Interviewer: The target is a Litoreibacter protein of the polyketide cyclase / dehydrase and lipid transport family: MTRMTGEVFIALPLDQVFKRYTDARLSAANASVRTKVRFNNIVENGPGTQAVWTFIYPAFKTEMVETVFELDPPHRIASHLQITRVLPLAADELTPGVMPALGYDMREDYSPVFGKLPAEGVMEATFTPDCEGTILHVATEMRLGGWSRISGWFMSRSKRPPLQAELEAFRDRMEARTGED

The starting design is a 67-residue minibinder: GFGFYFIRLENPEDEIEASEEFIEYLDELLDEVDDDDEDEREELEEQKSFVKNILLSAKIELEKMKQ

Here is the predicted structure of the unmutated complex.
């Protein structure tokens, strides 16, 4: 089990922060990593929504299925997460000019190897009002597959957990949009 | 929405170094695997191939930062 937590203060109202973080389409449109989302189903007034996320990194992409099992607007969301695929990039996802200069030619689908026991776990996010802003606290607990050697190696070298970095990027993007709408 | 970052470090230079070190470690393991343990050898080679893609991803990101 790998547990990560992060927390940021965002100088924006609670309902606004909740909507931008929990609405998968808004969150995907504003992510620092190129991100797409589609839905297997949508439940408007409670838990049960299932979203399929695609994260596009410079040399590969991953797919993750999120199933919301707790939803208490504007204070809390909890989801089951399952990373299901690790795939090569499509042609229109490559970085022109840079990729050829580096000799890039990745064509392998790692989903069968990586996904035999794909990473799964729980994400919980809570939103608390504080003065004129919002405290966003996120916790994830993930069970990684038989490739935990790779994850352990990289995590042992991390000076700043990726979850905290993602939350700080989210805060910065939210606050940069102040005054719109 | 939360992205999964278990294989990311703070900057691409650190990712490059960690990836290169891990590939060297995997090469050491490959030298030690029994000749008749084809499943272990194949798994280590697949892990090495995947980490090479992480290394390439970090190099691409570093090259973008120079622009």
């Amino acid at each position: 089990m790998t547990r990560m937590t992060g927390e940021v203060f965002i100088a924006l109202p609670l309902d606004q922060v909740f909507k931008r973080y929990t609405d998968a389409r808004l969150s995907a449109a504003n992510a620092s990593v190129r991100t797409k989302v589609r839905f297997n189903n949508i439940v408007e007034n409670g838990p049960g929504t299932q979203a399929v996320w695609t994260f596009i990194y410079p040399a590969f992409k991953t797919e993750m299925v999120e199933t919301v099992f707790e939803l208490d607007p504007p204070h809390r969301i909890a989801s089951h997460l399952q990373i299901t695929r690790v795939l090569p990039l499509a042609a229109d996802e490559l970085t022109p000019g840079v990729m050829p200069a580096l000799g890039y030619d990745m064509r392998e689908d790692y989903s069968p190897v990586f996904g035999k026991l794909p990473a799964e776990g729980v994400m919980e996010a809570t939103f608390t009002p504080d003065c004129e802003g919002t405290i966003l606290h996120v916790a994830t607990e993930m069970r990684l597959g038989g490739w935990s050697r790779i994850s352990g190696w990289f995590m042992s070298r991390s000076k700043r957990p990726p979850l905290q970095a993602e939350l700080e990027a989210f805060r910065d993007r939210m606050e940069a949009r102040t005054g719109e709408d | 929405g939360f992205g999964f970052y278990f294989i990311r470090l703070e900057n691409p230079e650190d990712e490059i170094e960690a990836s290169e070190e891990f590939i060297e470690y995997l090469d050491e393991l490959l030298d030690e695997v029994d000749d008749d343990d084809e499943d272990e050898r194949e798994e280590l080679e697949e892990q090495k191939s995947f980490v090479k893609n992480i290394l390439l991803s970090a190099k691409i990101e570093l090259e973008k930062m120079k622009q």

What does the site look like?

Designer: The binder's opening loop touches target residues including Tyr57, Thr140 and Pro162. Its first helix lies against target Trp153 and Arg157, and its second runs past target Trp147, Tyr110 and Ala59. Every structure and binding outcome here is computed, not measured. Each round edits the best design so far, the parent.

Interviewer: Does F2Q/E10R bring about stronger predicted binding than the parent's?

Designer: No, predicted binding weakens. In the parent's loop, Phe2 rests on target Thr140, while Glu10 touches target Lys159 and hydrogen-bonds to the Arg160 backbone. The variant cannot be placed reliably. Losing an aromatic ring could hurt, as could putting a positive charge beside basic residues.

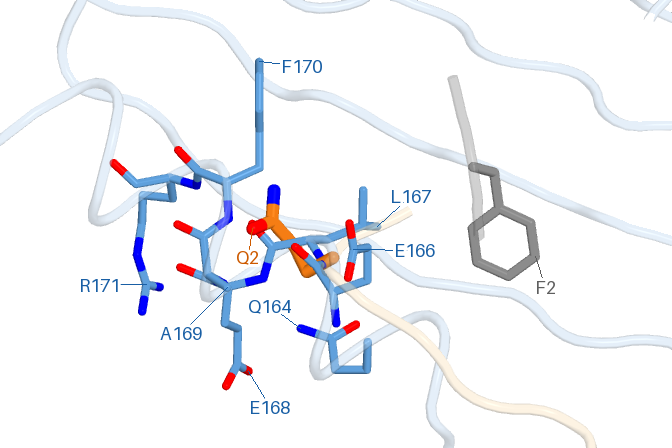
F2Q overlaid on the parent's pose near target Glu166 and Phe170, with the old side chain gray, the new one orange and target residues blue. Only one of the repeated predictions is pictured each time, with dashes for its possible hydrogen bonds; the text counts only contacts that most of the models share.

Interviewer: Is modelled binding enhanced by F6S/E46T?

Designer: No, it is essentially unaltered, so the parent stays. Binder Phe6 lies against target Phe114 and Ser151, whereas serine only grazes Pro162. In the second helix, threonine trades Glu46's contacts with target Val113 and Trp147 for Tyr104. The binder shifts and its Phe2 gains target Trp53 and Glu66, perhaps offsetting the losses.

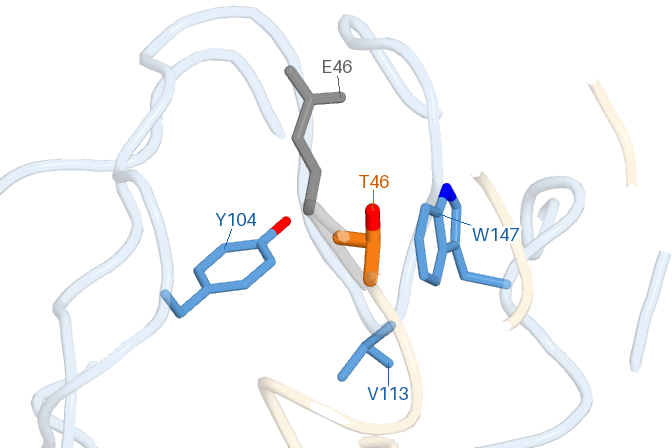
E46T with target Tyr104, Val113 and Trp147.

Interviewer: Does S19R/E21D improve binding?

Designer: No, it makes predicted binding far worse. In the parent's first helix, Ser19 brushes target Phe154 and Glu21 forms a salt bridge with target Arg157. Aspartate may be too short for that bridge, and a new arginine might repel Arg157, but there is no dependable pose to check.

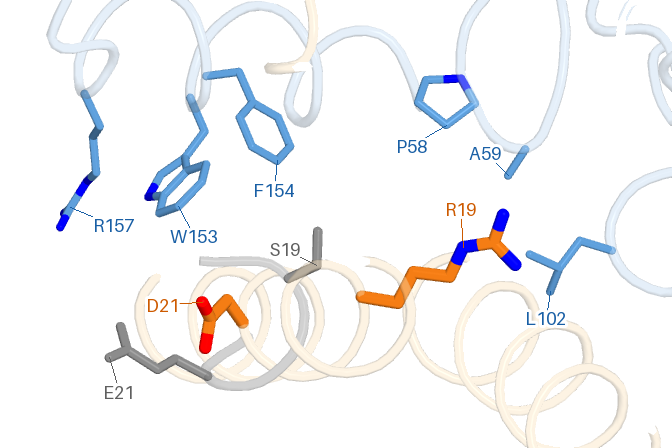
S19R/E21D with target Trp153, Phe154 and Arg157.

Interviewer: Does F2V/E21Y bind more strongly than the parent?

Designer: No, computed binding weakens greatly, and the placement becomes uncertain. Valine offers less surface than binder Phe2 for meeting target Thr140, and tyrosine lacks the charge that pairs binder Glu21 with target Arg157. Either could be responsible.

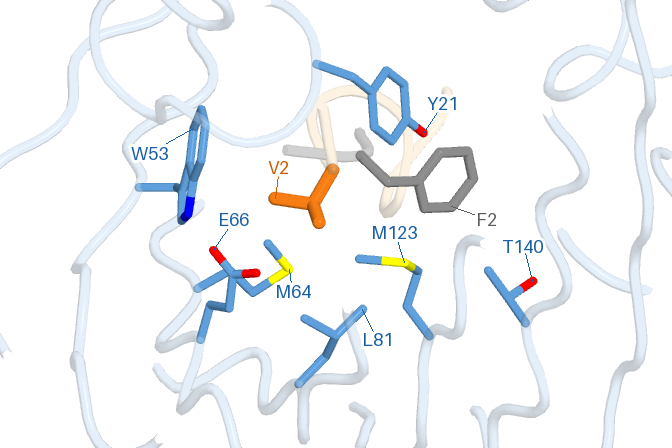
F2V with target Trp53, Met123 and Thr140.

Interviewer: Is binding enhanced by F22W/L56M?

Designer: No, it is sharply diminished in the prediction. Binder Phe22, in the first helix, nestles against target Arg149, Ile150 and Trp153. Binder Leu56, in the second, meets target Ala59 and Tyr104. A bigger ring or a more flexible chain may spoil those fits, though no trustworthy pose emerges.

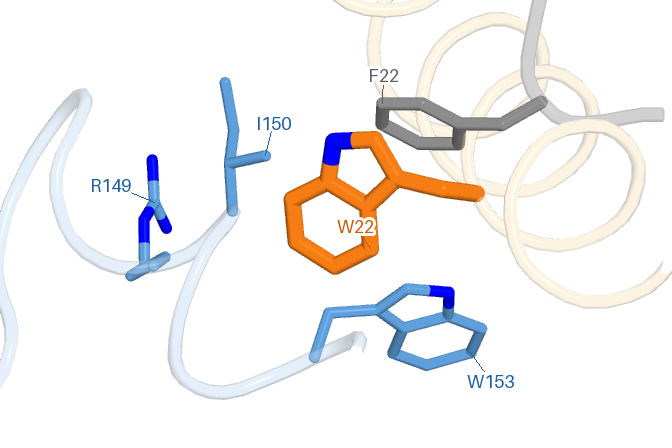
F22W with target Arg149, Ile150 and Trp153.

Interviewer: Does F6W/E21S improve binding?

Designer: No, predicted binding is worse, with the binder's position unresolved. Tryptophan adds bulk where binder Phe6 meets target Phe114 and Ser151. Serine, short and neutral, cannot reproduce the salt bridge to target Arg157, which is a plausible cost.

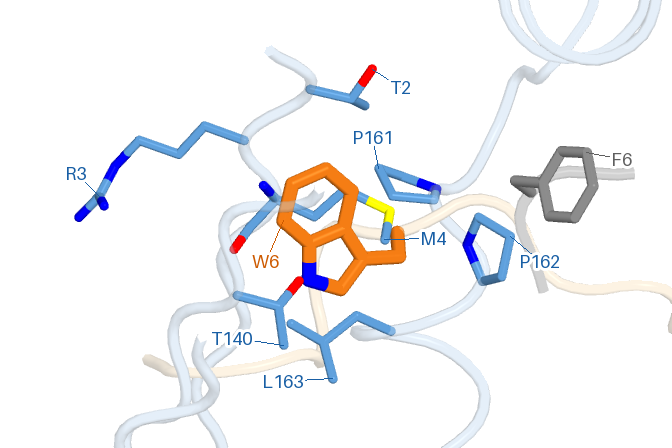
F6W overlaid on the parent's pose near target Met4, Pro162 and Leu163.

Interviewer: Does G1Y/F2Q bring about stronger binding?

Designer: No, modelled binding weakens. Binder Gly1 only skims target Tyr21, and tyrosine puts a large ring at that flexible tip. Glutamine makes the neighbouring position polar where the parent touches target Thr140. Without a reliable pose, contacts cannot settle the cause.

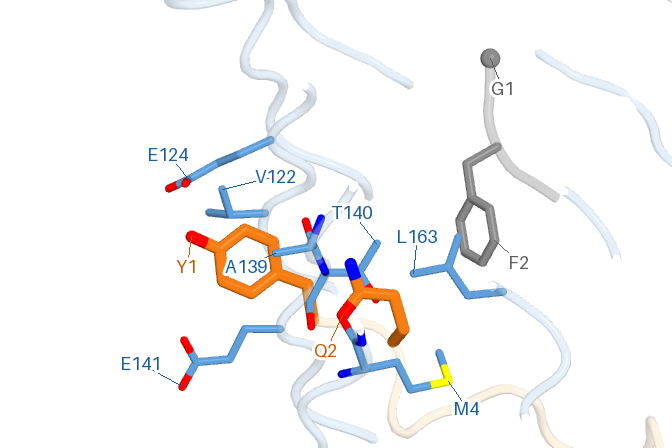
G1Y/F2Q overlaid on the parent's pose near target Met4, Thr140 and Leu163.

Interviewer: Is binding enhanced by F4R/L9H?

Designer: No, predicted binding is greatly diminished. In the parent's loop, Phe4 lightly touches target Phe55 and Tyr57, and Leu9 sits against target Phe154, Arg157 and Ser158. The variant has no convincing placement. Both edits put polar groups near aromatic surfaces, which probably suit hydrophobic partners better.

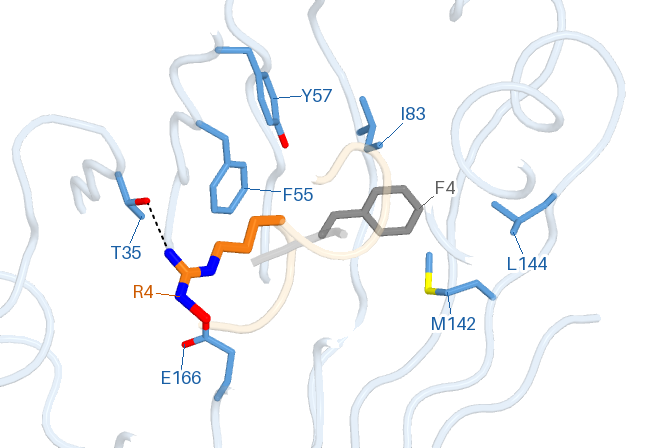
F4R with target Phe55, Tyr57 and Ile83.

Interviewer: Does Y25E/N53L improve binding?

Designer: Yes, predicted binding improves greatly, and this becomes the parent. In the second helix, Asn53 touches and hydrogen-bonds to target Tyr110. Leucine gives up the bond but keeps the contact and adds target Phe60, Met106 and Phe114. Binder position 25, in the first helix, touches target Trp153 as either tyrosine or glutamate.

Elsewhere, binder Phe2 gains target Trp53 and Glu66, while target Trp147 loses binder Gln47 and gains binder Phe4. Leucine filling a hydrophobic patch is the likeliest explanation, but neither edit appears alone.

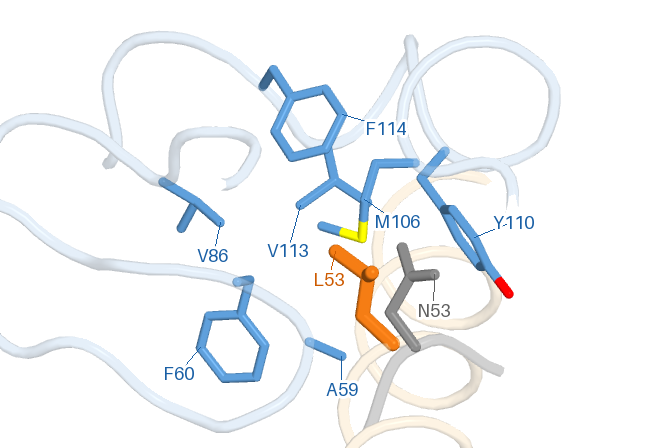
N53L with target Phe60, Met106, Tyr110 and Phe114.

Interviewer: Does G1S/Q47N bring about stronger binding than this new parent's?

Designer: Yes, stronger binding is predicted, and both edits carry forward. Where glycine made only glancing contacts, binder Ser1 hydrogen-bonds through its backbone to target Ser27. In the second helix, Asn47 keeps glutamine's bond to the target Gly146 backbone and its contact with Ile150, but lets go of Arg149. Binder Phe6 also gains target Met155. A better-anchored loop may be the benefit, though the edits cannot be separated.

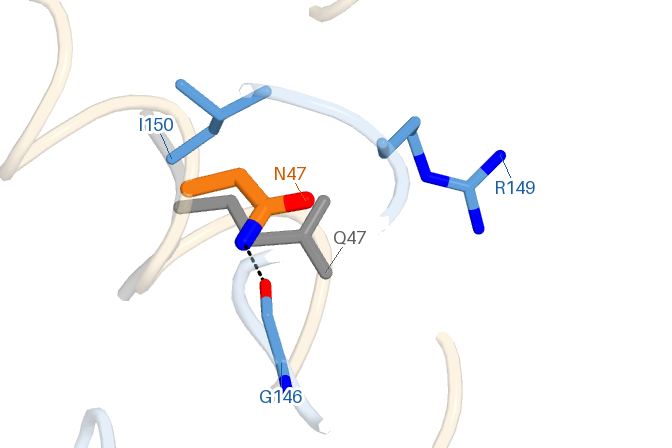
Q47N with target Gly146, Arg149 and Ile150.

Interviewer: Is binding enhanced by E10D/L53M?

Designer: No, computed binding is diminished. The parent's Glu10 hydrogen-bonds to target Ser158 and leans on Lys159, while the shorter aspartate hardly reaches that loop. Binder Met53 retains leucine's aromatic partners and adds target Val113, so its contacts show no obvious penalty. Binder Phe2, however, loses target Trp53, Glu66 and Met123, suggesting a loosened binder loop.

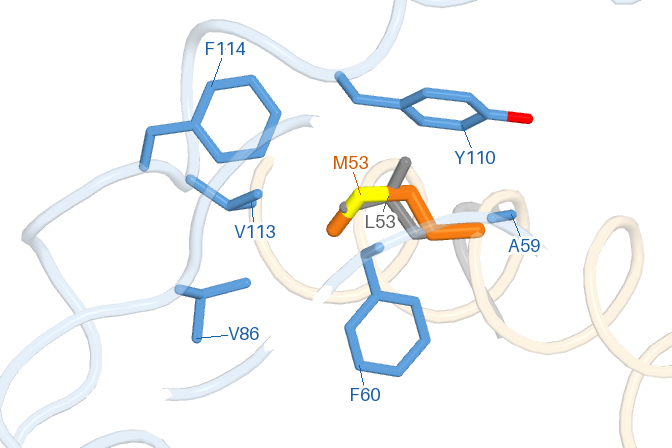
L53M with target Phe60, Tyr110, Val113 and Phe114.

Interviewer: Does E21W/L56I improve binding?

Designer: No, it makes modelled binding much worse. Tryptophan forfeits the bridge to target Arg157 and finds no stable partner. Binder Ile56 keeps target Ala59 but exchanges Leu102 and Met106 for Tyr104 and Tyr110. The binder moves, and its Phe2 again loses target Trp53, Glu66 and Met123. New contacts from binder Ser1 and Tyr5 apparently do not compensate.

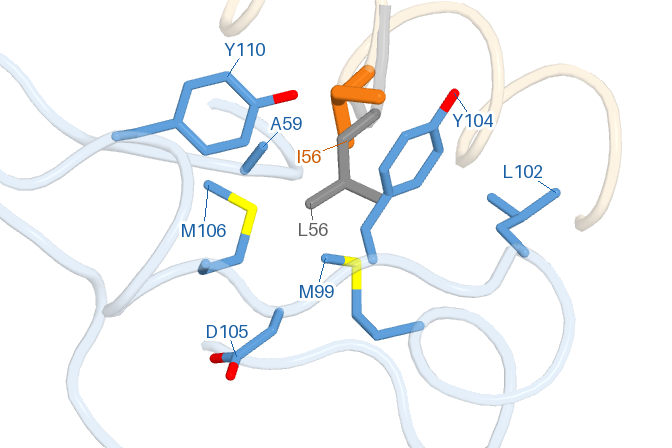
L56I with target Ala59, Leu102, Tyr104, Met106 and Tyr110.

Interviewer: Does I7L/F50I bind more strongly than the parent?

Designer: No, predicted binding weakens. In the binder's loop, Leu7 keeps target Trp147 and adds Phe60. In its second helix, Phe50 spans target Phe60, Val86, Trp147 and Ile150, but isoleucine reaches only Trp147 and Ile150. Binder Ala18 also slips off target Phe154. The ring's reach seems hard to replace with a smaller hydrophobic group.

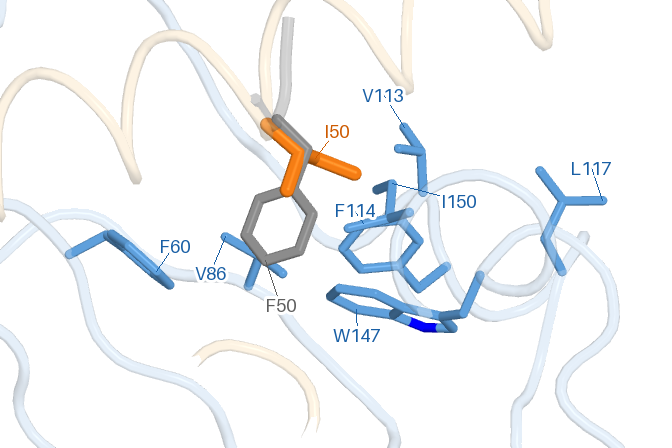
F50I with target Phe60, Val86, Trp147 and Ile150.

Interviewer: Is binding enhanced by A18R/F22W?

Designer: No, it is expected to diminish. In the first helix, Ala18 fits against target Phe154 and makes a backbone hydrogen bond to Trp153, whereas arginine merely grazes Met155 and Ser158. Binder Trp22 leaves target Arg149, Ile150 and Trp153 for Ser151, Phe154 and Met155. The pose changes, bringing binder Arg8 near the similarly charged target Arg160. This helix face may lack room for extra bulk.

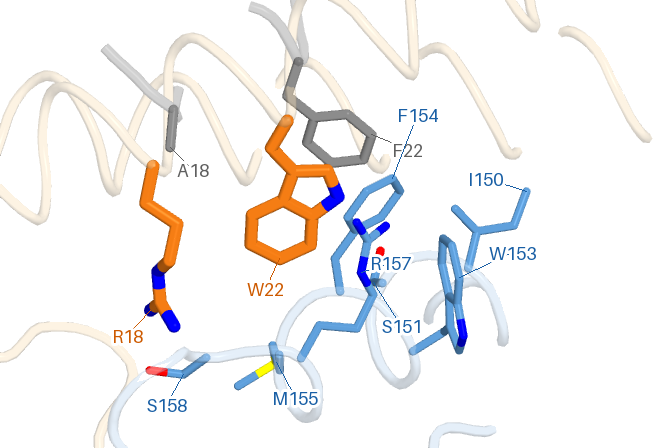
A18R/F22W with target Trp153, Phe154, Met155 and Ser158.

Interviewer: Does L9S/F22V improve binding?

Designer: No, predicted binding is far worse. Serine holds none of binder Leu9's contacts with target Phe154, Arg157 and Ser158. Binder Val22 keeps target Trp153 but trades Arg149 and Ile150 for Phe154 and Arg157. Binder Asp14 also loses its salt bridge to target Lys159. Shrinking both side chains probably removes too much hydrophobic cover from this target helix.

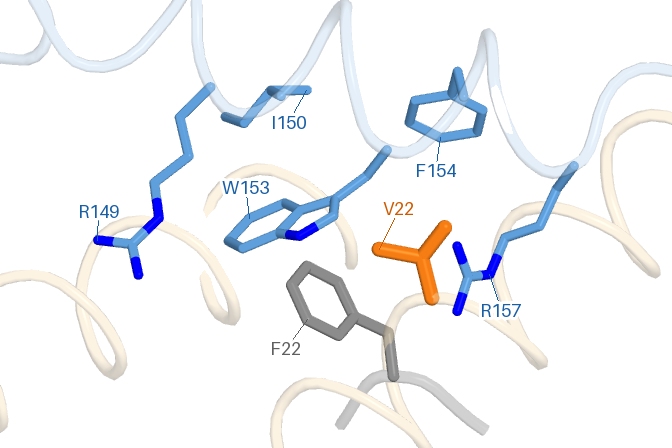
F22V with target Arg149, Ile150, Trp153, Phe154 and Arg157.

Interviewer: Which design comes out best overall?

Designer: The one carrying G1S/Y25E/Q47N/N53L, with a confidently modelled interface and far better predicted binding than the start: SFGFYFIRLENPEDEIEASEEFIEELDELLDEVDDDDEDEREELEENKSFVKLILLSAKIELEKMKQ

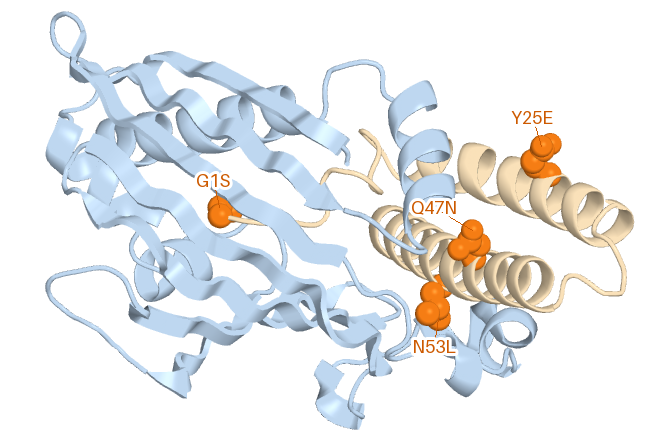
The final complex, with the target pale blue, the binder pale orange and the G1S/Y25E/Q47N/N53L side chains as orange spheres.

Interviewer: What does this target want from a binder?

Designer: Every round pairs its edits, so preferences at single positions are inferences. Along the binder's second helix, the predictions favor hydrophobic packing: leucine at 53 against target Phe60, Tyr110 and Phe114, and phenylalanine at 50 reaching target Val86 and Trp147. They also favor keeping binder Leu56 beside target Ala59.

On the first helix, they favor a small Ala18, a Phe22 ring against target Ile150 and Trp153, and Glu21 for its bridge to target Arg157. In the loop, they favor hydrophobic Phe2, Phe4 and Leu9, with Glu10 long enough to reach target Ser158. Binder Ser1 and Asn47 are favored as a pair, each making a hydrogen bond.

The predictions argue against making those hydrophobic loop residues polar, enlarging or shrinking binder Phe22, crowding Ala18, or replacing Glu21, even with aspartate.